# Mutating a nanobody against a Mycena hydrophobin

Target, hydrophobin from Mycena: MFNSKALLASTLAALVSFTVASPAKPSPDAGTTVTACTGSFGTGCLPVSVSFGVCTNLNDALSGEVTSVNVPDGLICTFFEGFGCSDAHISLQQGTYDFRFTNPFFDKQAHSLNCSPQ

Starting nanobody (both chains are numbered sequentially): QVQLQESGGGLVQAGGSLRLSCAASGRTDSLFAMGWFRQAPGKEREFVTAISWSDGRTNYADSVKGRFTISRDNAKNTAYLQMNSLKPEDTAVYYCAGFPPTTYLAGEENLYWGQGTQVTVSS

Modelled complex:
Amino acid sequence: MFNSKALLASTLAALVSFTVASPAKPSPDAGTTVTACTGSFGTGCLPVSVSFGVCTNLNDALSGEVTSVNVPDGLICTFFEGFGCSDAHISLQQGTYDFRFTNPFFDKQAHSLNCSPQ
Amino acid sequence: QVQLQESGGGLVQAGGSLRLSCAASGRTDSLFAMGWFRQAPGKEREFVTAISWSDGRTNYADSVKGRFTISRDNAKNTAYLQMNSLKPEDTAVYYCAGFPPTTYLAGEENLYWGQGTQVTVSS
Repeated sequence: MFNSKALLASTLAALVSFTVASPAKPSPDAGTTVTACTGSFGTGCLPVSVSFGVCTNLNDALSGEVTSVNVPDGLICTFFEGFGCSDAHISLQQGTYDFRFTNPFFDKQAHSLNCSPQ
Repeated sequence: QVQLQESGGGLVQAGGSLRLSCAASGRTDSLFAMGWFRQAPGKEREFVTAISWSDGRTNYADSVKGRFTISRDNAKNTAYLQMNSLKPEDTAVYYCAGFPPTTYLAGEENLYWGQGTQVTVSS
């Protein structure tokens, strides 16, 4: 039996790809601590650990209870009425804020935040 | 560029009522809200209430909820505070406040303030 199936030339192109190891992309896990308080700044304060660009839900002690915050130097933080960074929001650059004076309708309304370098 | 003028304070017996007014003049279109704070002798100034210029949304301190009502007359650029069921603990100087949009604001020094009006509630 003649096998006349021409072997399509298996062109053995050994593509030896020499990849220079690229530096790993920077992780987005850089973060800091934002201070949130249930009263005037200095009253009922707790640290809130945040990762930059990542939504953080406030814990039970702070969720719907925040009256004042400190946003660390070089950051902007957006505070949201809903969990998971949903619903109405305000964006605050670095500084100390008492919502009763600066944003009276947001007092005791925040449930989540998202912070990024400015 | 915003001037605030309070009126309506005075002496009242416990259980009584007073109505405060705050007339705004000047660049009033730079405000997003108006409200009242109060300060008793030896105490820090405390938030009482605020009302939104655009939609009438309100917020009240827990100590005054159900007794105080804020309202606004857009035509007169005036906010009103109806104070009912007054208690001796309500005795304070009441300050009208105008809230400008925040940019770098941290506290009370960034608000427009009226001169204050005394409310005294006798037992």

All structures and mutation effects here are computed predictions, not measurements.

## 1. Positions 58, 99 and 111

The predicted outcome of mutating threonine 58 to serine, phenylalanine 99 to alanine and leucine 111 to isoleucine is a large loss of binding. No reliable complex emerges. In the starting nanobody, Phe99 rests against target Phe101 and Pro104, and Leu111 also meets Phe101, so the variant probably sacrifices hydrophobic contact.

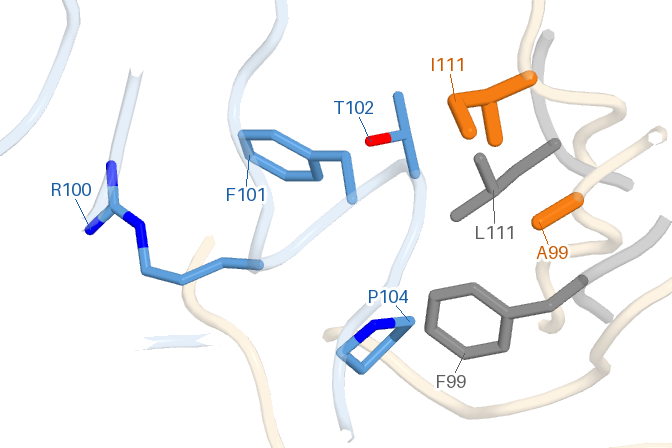
Phenylalanine 99 to alanine and leucine 111 to isoleucine near target Phe101 and Pro104, with old side chains gray, new ones orange and target residues blue. In every panel, a dashed line is a polar contact in that particular model; the text follows the consensus of the predictions, so the two can differ.

## 2. Positions 32, 50 and 106

Here we examine phenylalanine 32 to isoleucine, alanine 50 to phenylalanine and alanine 106 to proline. Predicted binding is greatly diminished, and the binder's placement becomes uncertain. Binder Phe32 and Ala50 both contact target Pro104 and Phe105, so a ring at 50 may crowd them. Proline could also distort CDR3.

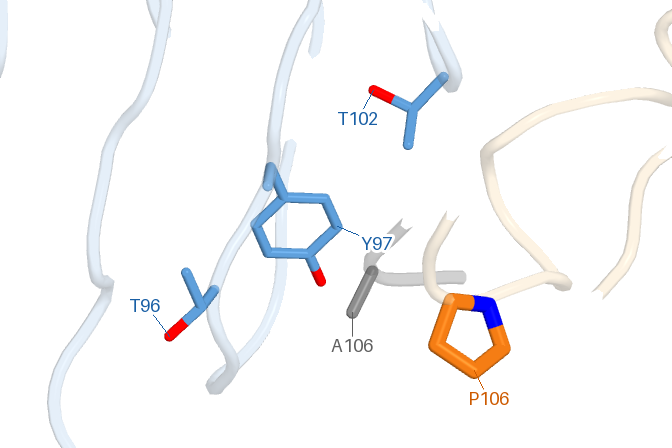
Alanine 106 to proline, overlaid on the earlier pose near target Thr96, Tyr97 and Thr102.

## 3. Positions 99 and 106

The variant with phenylalanine 99 to tyrosine and alanine 106 to glycine is predicted to bind more avidly, and becomes the working design. Tyrosine keeps the ring contacts with target Phe101 and Pro104 while hydrogen bonding to the Arg100 backbone. Glycine gives up only glancing contacts. The added hydroxyl is a plausible explanation, although the mutations aren't separated.

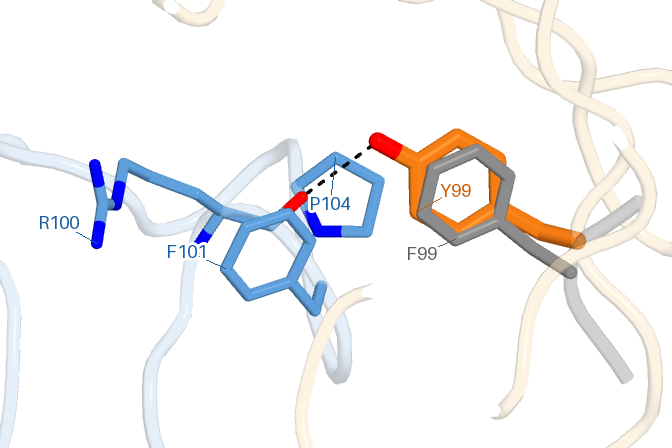
Phenylalanine 99 to tyrosine beside target Arg100, Phe101 and Pro104.

## 4. Positions 57, 58 and 59

Arginine 57 to isoleucine, threonine 58 to isoleucine and asparagine 59 to threonine are compared with the working design. Predicted binding is far worse, with no dependable pose. Binder Arg57 normally forms a salt bridge with target Glu81 and hydrogen bonds to the Phe105 backbone. An isoleucine side chain can do neither, which may explain the loss.

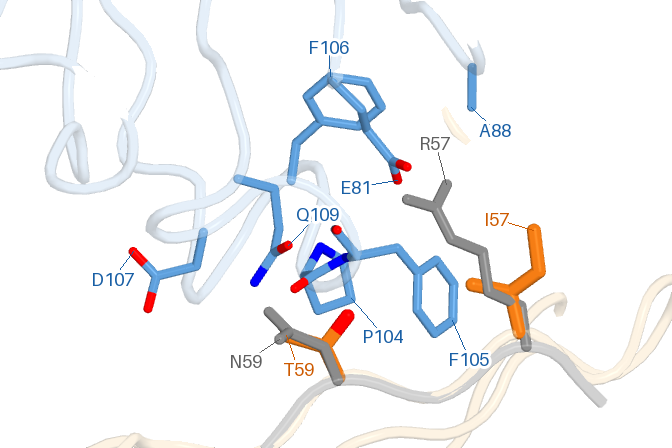
Arginine 57 to isoleucine and asparagine 59 to threonine, overlaid on the earlier pose near target Glu81, Pro104 and Phe105.

## 5. Positions 51, 105 and 111

The form with isoleucine 51 to valine, leucine 105 to valine and leucine 111 to tyrosine performs far worse in prediction, yielding no trustworthy complex. The first two positions only graze the target. Binder Leu111 sits against target Phe101, where tyrosine may be too bulky.

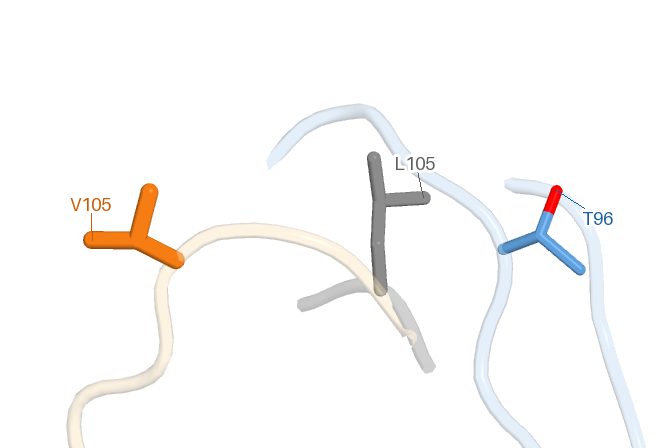
Leucine 105 to valine, overlaid on the earlier pose near target Thr96.

## 6. Positions 52 and 103

The outcome of serine 52 to aspartate with threonine 103 to proline is no real change in predicted binding, so the working design stays. Aspartate contacts target Phe105 as serine does. Proline drops a marginal contact with target Thr102, and binder Arg57 loses its hydrogen bond to the Phe105 backbone.

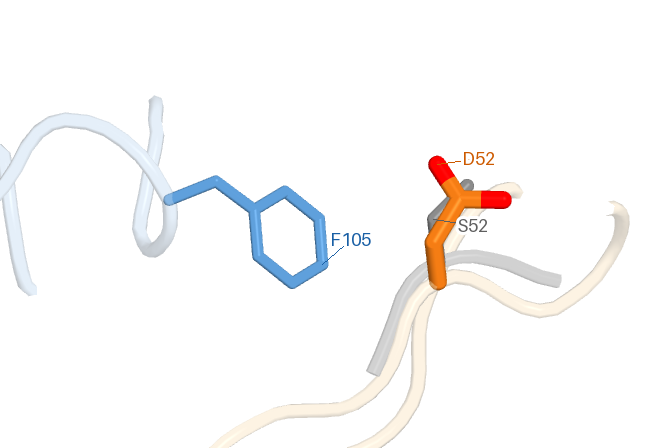
Serine 52 to aspartate beside target Phe105.

## 7. Positions 99, 104 and 105

Next come tyrosine 99 to glutamine, tyrosine 104 to asparagine and leucine 105 to proline. Predicted binding is sharply diminished, and no convincing pose remains. The binder loses one ring that meets target Phe101 and Pro104 and another that meets target Tyr97. Amides probably replace those broad surfaces poorly.

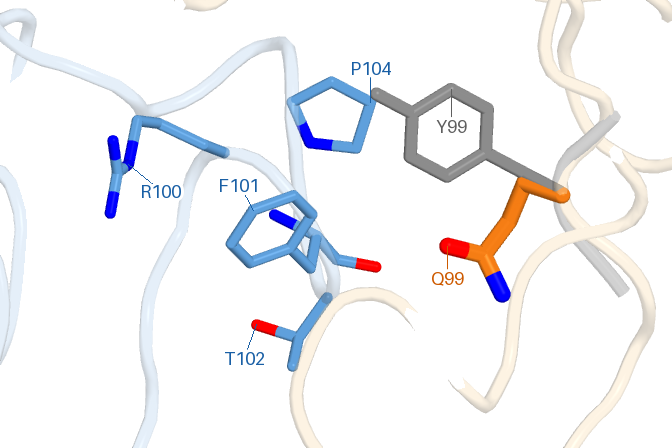
Tyrosine 99 to glutamine, overlaid on the earlier pose near target Arg100, Phe101 and Pro104.

## 8. Positions 52, 59 and 105

The variant with serine 52 to aspartate, asparagine 59 to valine and leucine 105 to aspartate is predicted to bind more avidly, and becomes the working design.

Binder Val59 trades hydrogen bonds with target Pro104, Asp107 and Gln109 for nonpolar contact with Pro104 and Phe105, rings that should suit valine. Binder Asp105 lies along target Gly95, Thr96 and Tyr97, where leucine only brushes Thr96, and Asp52 still meets target Phe105. Binder Gly106 gains a backbone hydrogen bond with target Thr96, and binder Trp113 reaches Phe101. No single mutation can be credited.

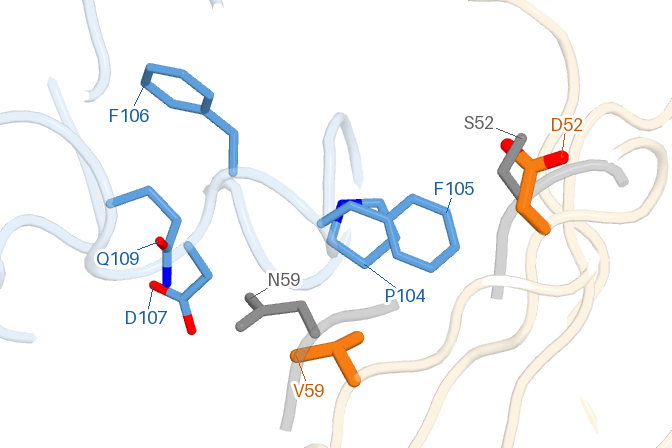
Asparagine 59 to valine and serine 52 to aspartate near target Pro104 and Phe105.

## 9. Positions 59, 99 and 106

Valine 59 to asparagine, tyrosine 99 to phenylalanine and glycine 106 to alanine restore three starting residues. Predicted binding is judged far worse. Binder Asn59 recovers its hydrogen bonds, but Phe99 cannot bond to the target Arg100 backbone, and Ala106 lacks glycine's backbone bonds to target Thr96 and Asp98. Glycine's flexibility may be what permits that pairing.

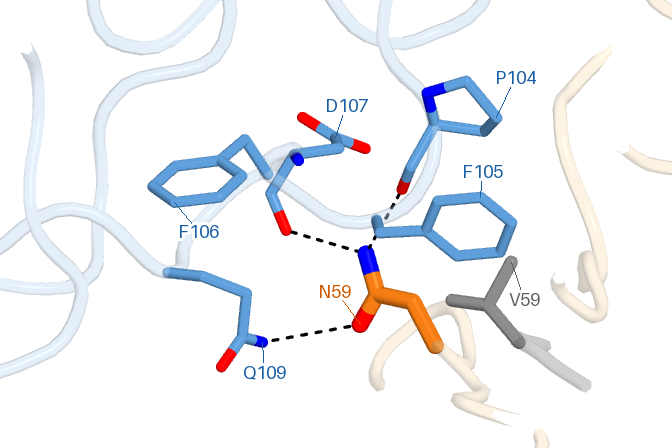
Valine 59 to asparagine near target Pro104, Phe105, Asp107 and Gln109.

## 10. Positions 55, 103 and 109

The form with aspartate 55 to glycine, threonine 103 to proline and glutamate 109 to asparagine performs better in prediction, and takes over as the working design.

Binder Pro103 settles against target Thr102, replacing threonine's backbone hydrogen bond to target Tyr97. Binder Tyr99 also reaches Thr102, and binder Asn110 bonds to the Phe101 backbone, while binder Asp105 leaves target Gly95 and Tyr97. Positions 55 and 109 make no lasting contact before or after. Proline may help shape CDR3, but variant 6 also carries it without a gain, so context or the other mutations may matter.

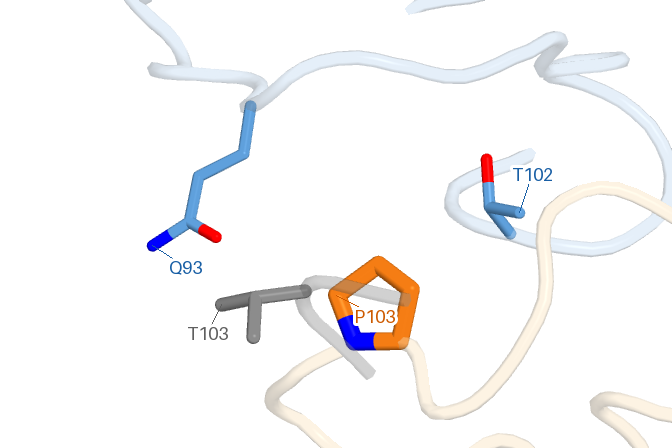
Threonine 103 to proline near target Gln93 and Thr102.

## 11. Positions 99 and 105

The predicted outcome of tyrosine 99 to tryptophan with aspartate 105 to leucine is a large loss of binding. Tryptophan bonds to the backbone of target Phe101 instead of Arg100, and keeps its ring contact only with Pro104. Leucine makes no stable contact. The salt bridge to target Glu81 and the backbone bond to Asp98 also vanish, suggesting that the larger ring may shift the interface.

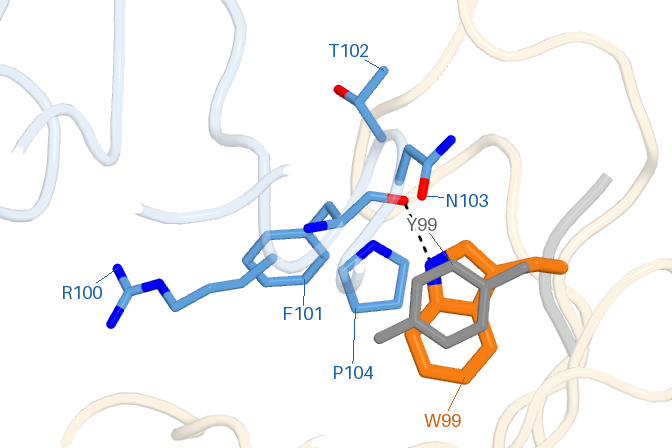
Tyrosine 99 to tryptophan near target Arg100, Phe101 and Pro104.

## 12. Positions 100 and 103

Here the mutations are proline 100 to phenylalanine and proline 103 to arginine. Predicted binding is greatly diminished. Neither new side chain holds onto the target, so binder Pro103's contact with target Thr102 goes unreplaced. Hydrogen bonds to the target Phe101 and Phe105 backbones disappear too. Removing both prolines may loosen CDR3.

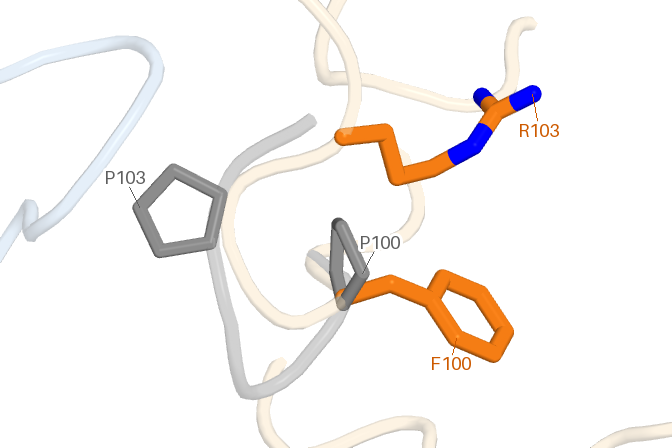
Proline 100 to phenylalanine and proline 103 to arginine, with the old binder overlaid on the new pose and no target residue close enough to draw.

## 13. Positions 57, 99 and 110

The variant with arginine 57 to glutamine, tyrosine 99 to histidine and asparagine 110 to valine is predicted to bind much less avidly, and has no credible pose. Glutamine lacks the charge to pair with target Glu81, histidine probably falls short of the target Arg100 backbone, and valine's side chain cannot hydrogen bond to Phe101. Any of these could contribute.

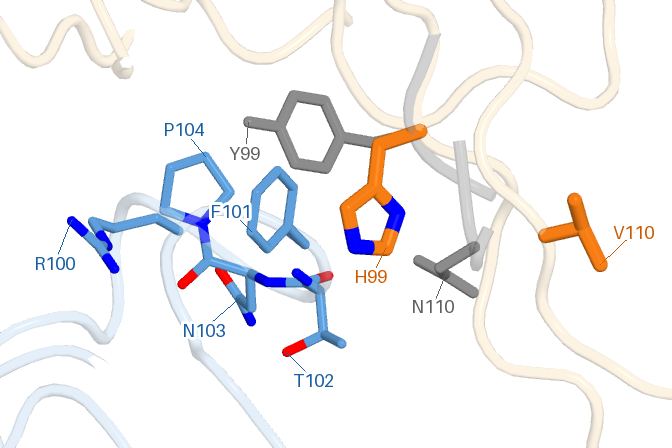
Tyrosine 99 to histidine and asparagine 110 to valine, overlaid on the earlier pose near target Arg100, Phe101 and Pro104.

## 14. Positions 32 and 52

Phenylalanine 32 to serine and aspartate 52 to valine are compared with the working design. Predicted binding is far worse. Binder Val52 still contacts target Phe105, but Ser32 loses the ring's contacts with target Asn103 and Phe105. The missing ring is the likelier cause.

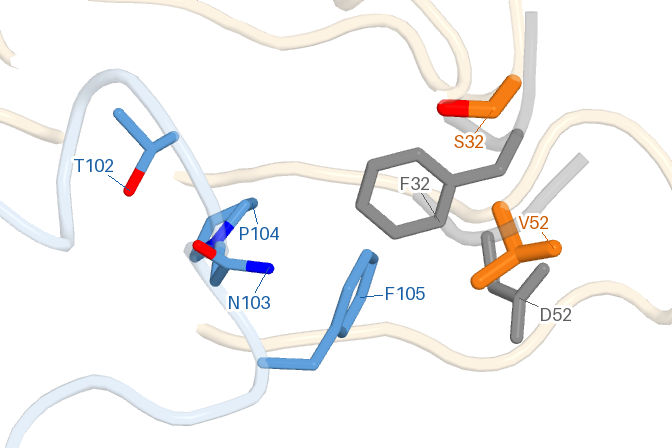
Phenylalanine 32 to serine and aspartate 52 to valine near target Asn103 and Phe105.

## 15. Positions 51, 99 and 105

The form with isoleucine 51 to leucine, tyrosine 99 to serine and aspartate 105 to asparagine performs far worse in prediction, with no reliable docking. Binder Ile51 and Asp105 are peripheral. Serine keeps a hydroxyl but presumably lacks the length to reach target Arg100 and the bulk to cover Phe101, Thr102 and Pro104.

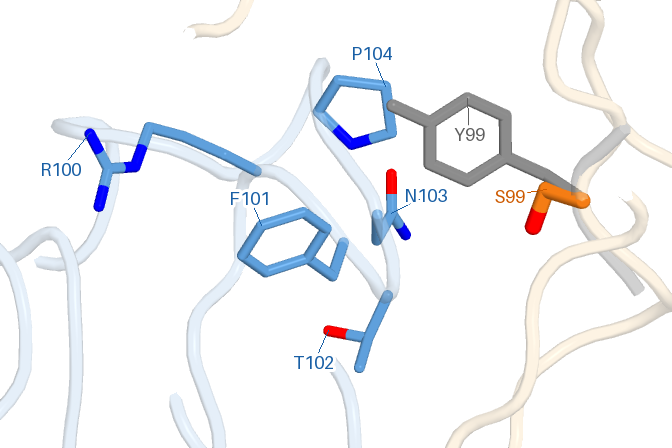
Tyrosine 99 to serine, overlaid on the earlier pose near target Arg100, Phe101, Thr102 and Pro104.

## 16. Positions 106 and 111

The predicted outcome of glycine 106 to isoleucine with leucine 111 to methionine is a large loss of binding. Methionine preserves contact with target Phe101. Isoleucine, however, loses the backbone bond to target Asp98 and merely skims Thr96, while binder Pro103 leaves target Thr102. A branched side chain may keep the two backbones apart.

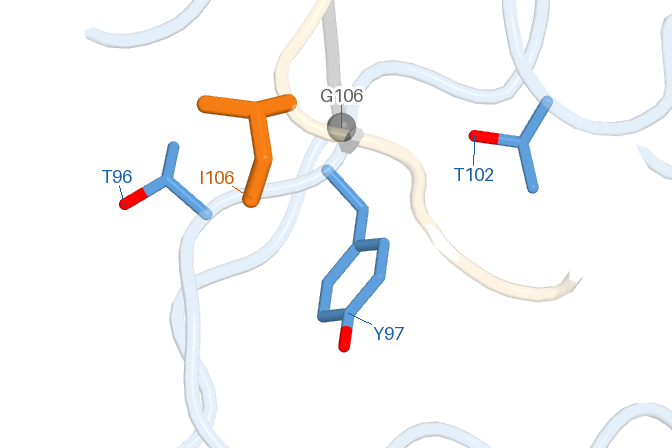
Glycine 106 to isoleucine near target Thr96, Tyr97 and Thr102.

## What this target wants

The best design is variant 10, which includes the mutations from variants 3 and 8. It has a confidently modelled interface and is predicted to bind far better than the start.

Final sequence: QVQLQESGGGLVQAGGSLRLSCAASGRTDSLFAMGWFRQAPGKEREFVTAIDWSGGRTVYADSVKGRFTISRDNAKNTAYLQMNSLKPEDTAVYYCAGYPPTPYDGGENNLYWGQGTQVTVSS

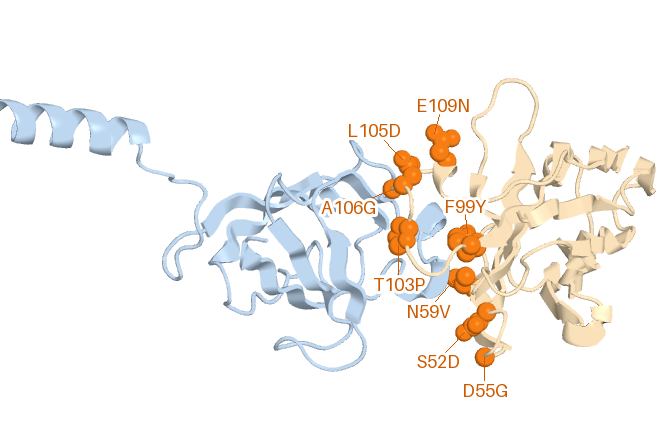
The final complex, with the target pale blue, the binder pale orange and side chains that differ from the start as orange spheres.

The predictions favor largely nonpolar cover for target Phe101, Pro104 and Phe105. Binder Phe37, Leu111 and Trp113 meet Phe101, Phe47 meets Pro104, and Phe32 and Ala33 meet Phe105. Compact Ala50 and Val59 contact both Pro104 and Phe105.

They also favor a few polar anchors on the binder: tyrosine at 99 for its ring and its bond to the target Arg100 backbone, arginine at 57 for target Glu81, and asparagine at 110 for the Phe101 backbone. Glycine at 106 seems to allow backbone pairing with target Asp98, while prolines at 100 and 103 may hold CDR3 in shape.

Avoid replacing binder Tyr99, removing the charge at 57 or the ring at 32, and adding bulk at 50 or 106. Every variant changes several residues, so these preferences remain inferences.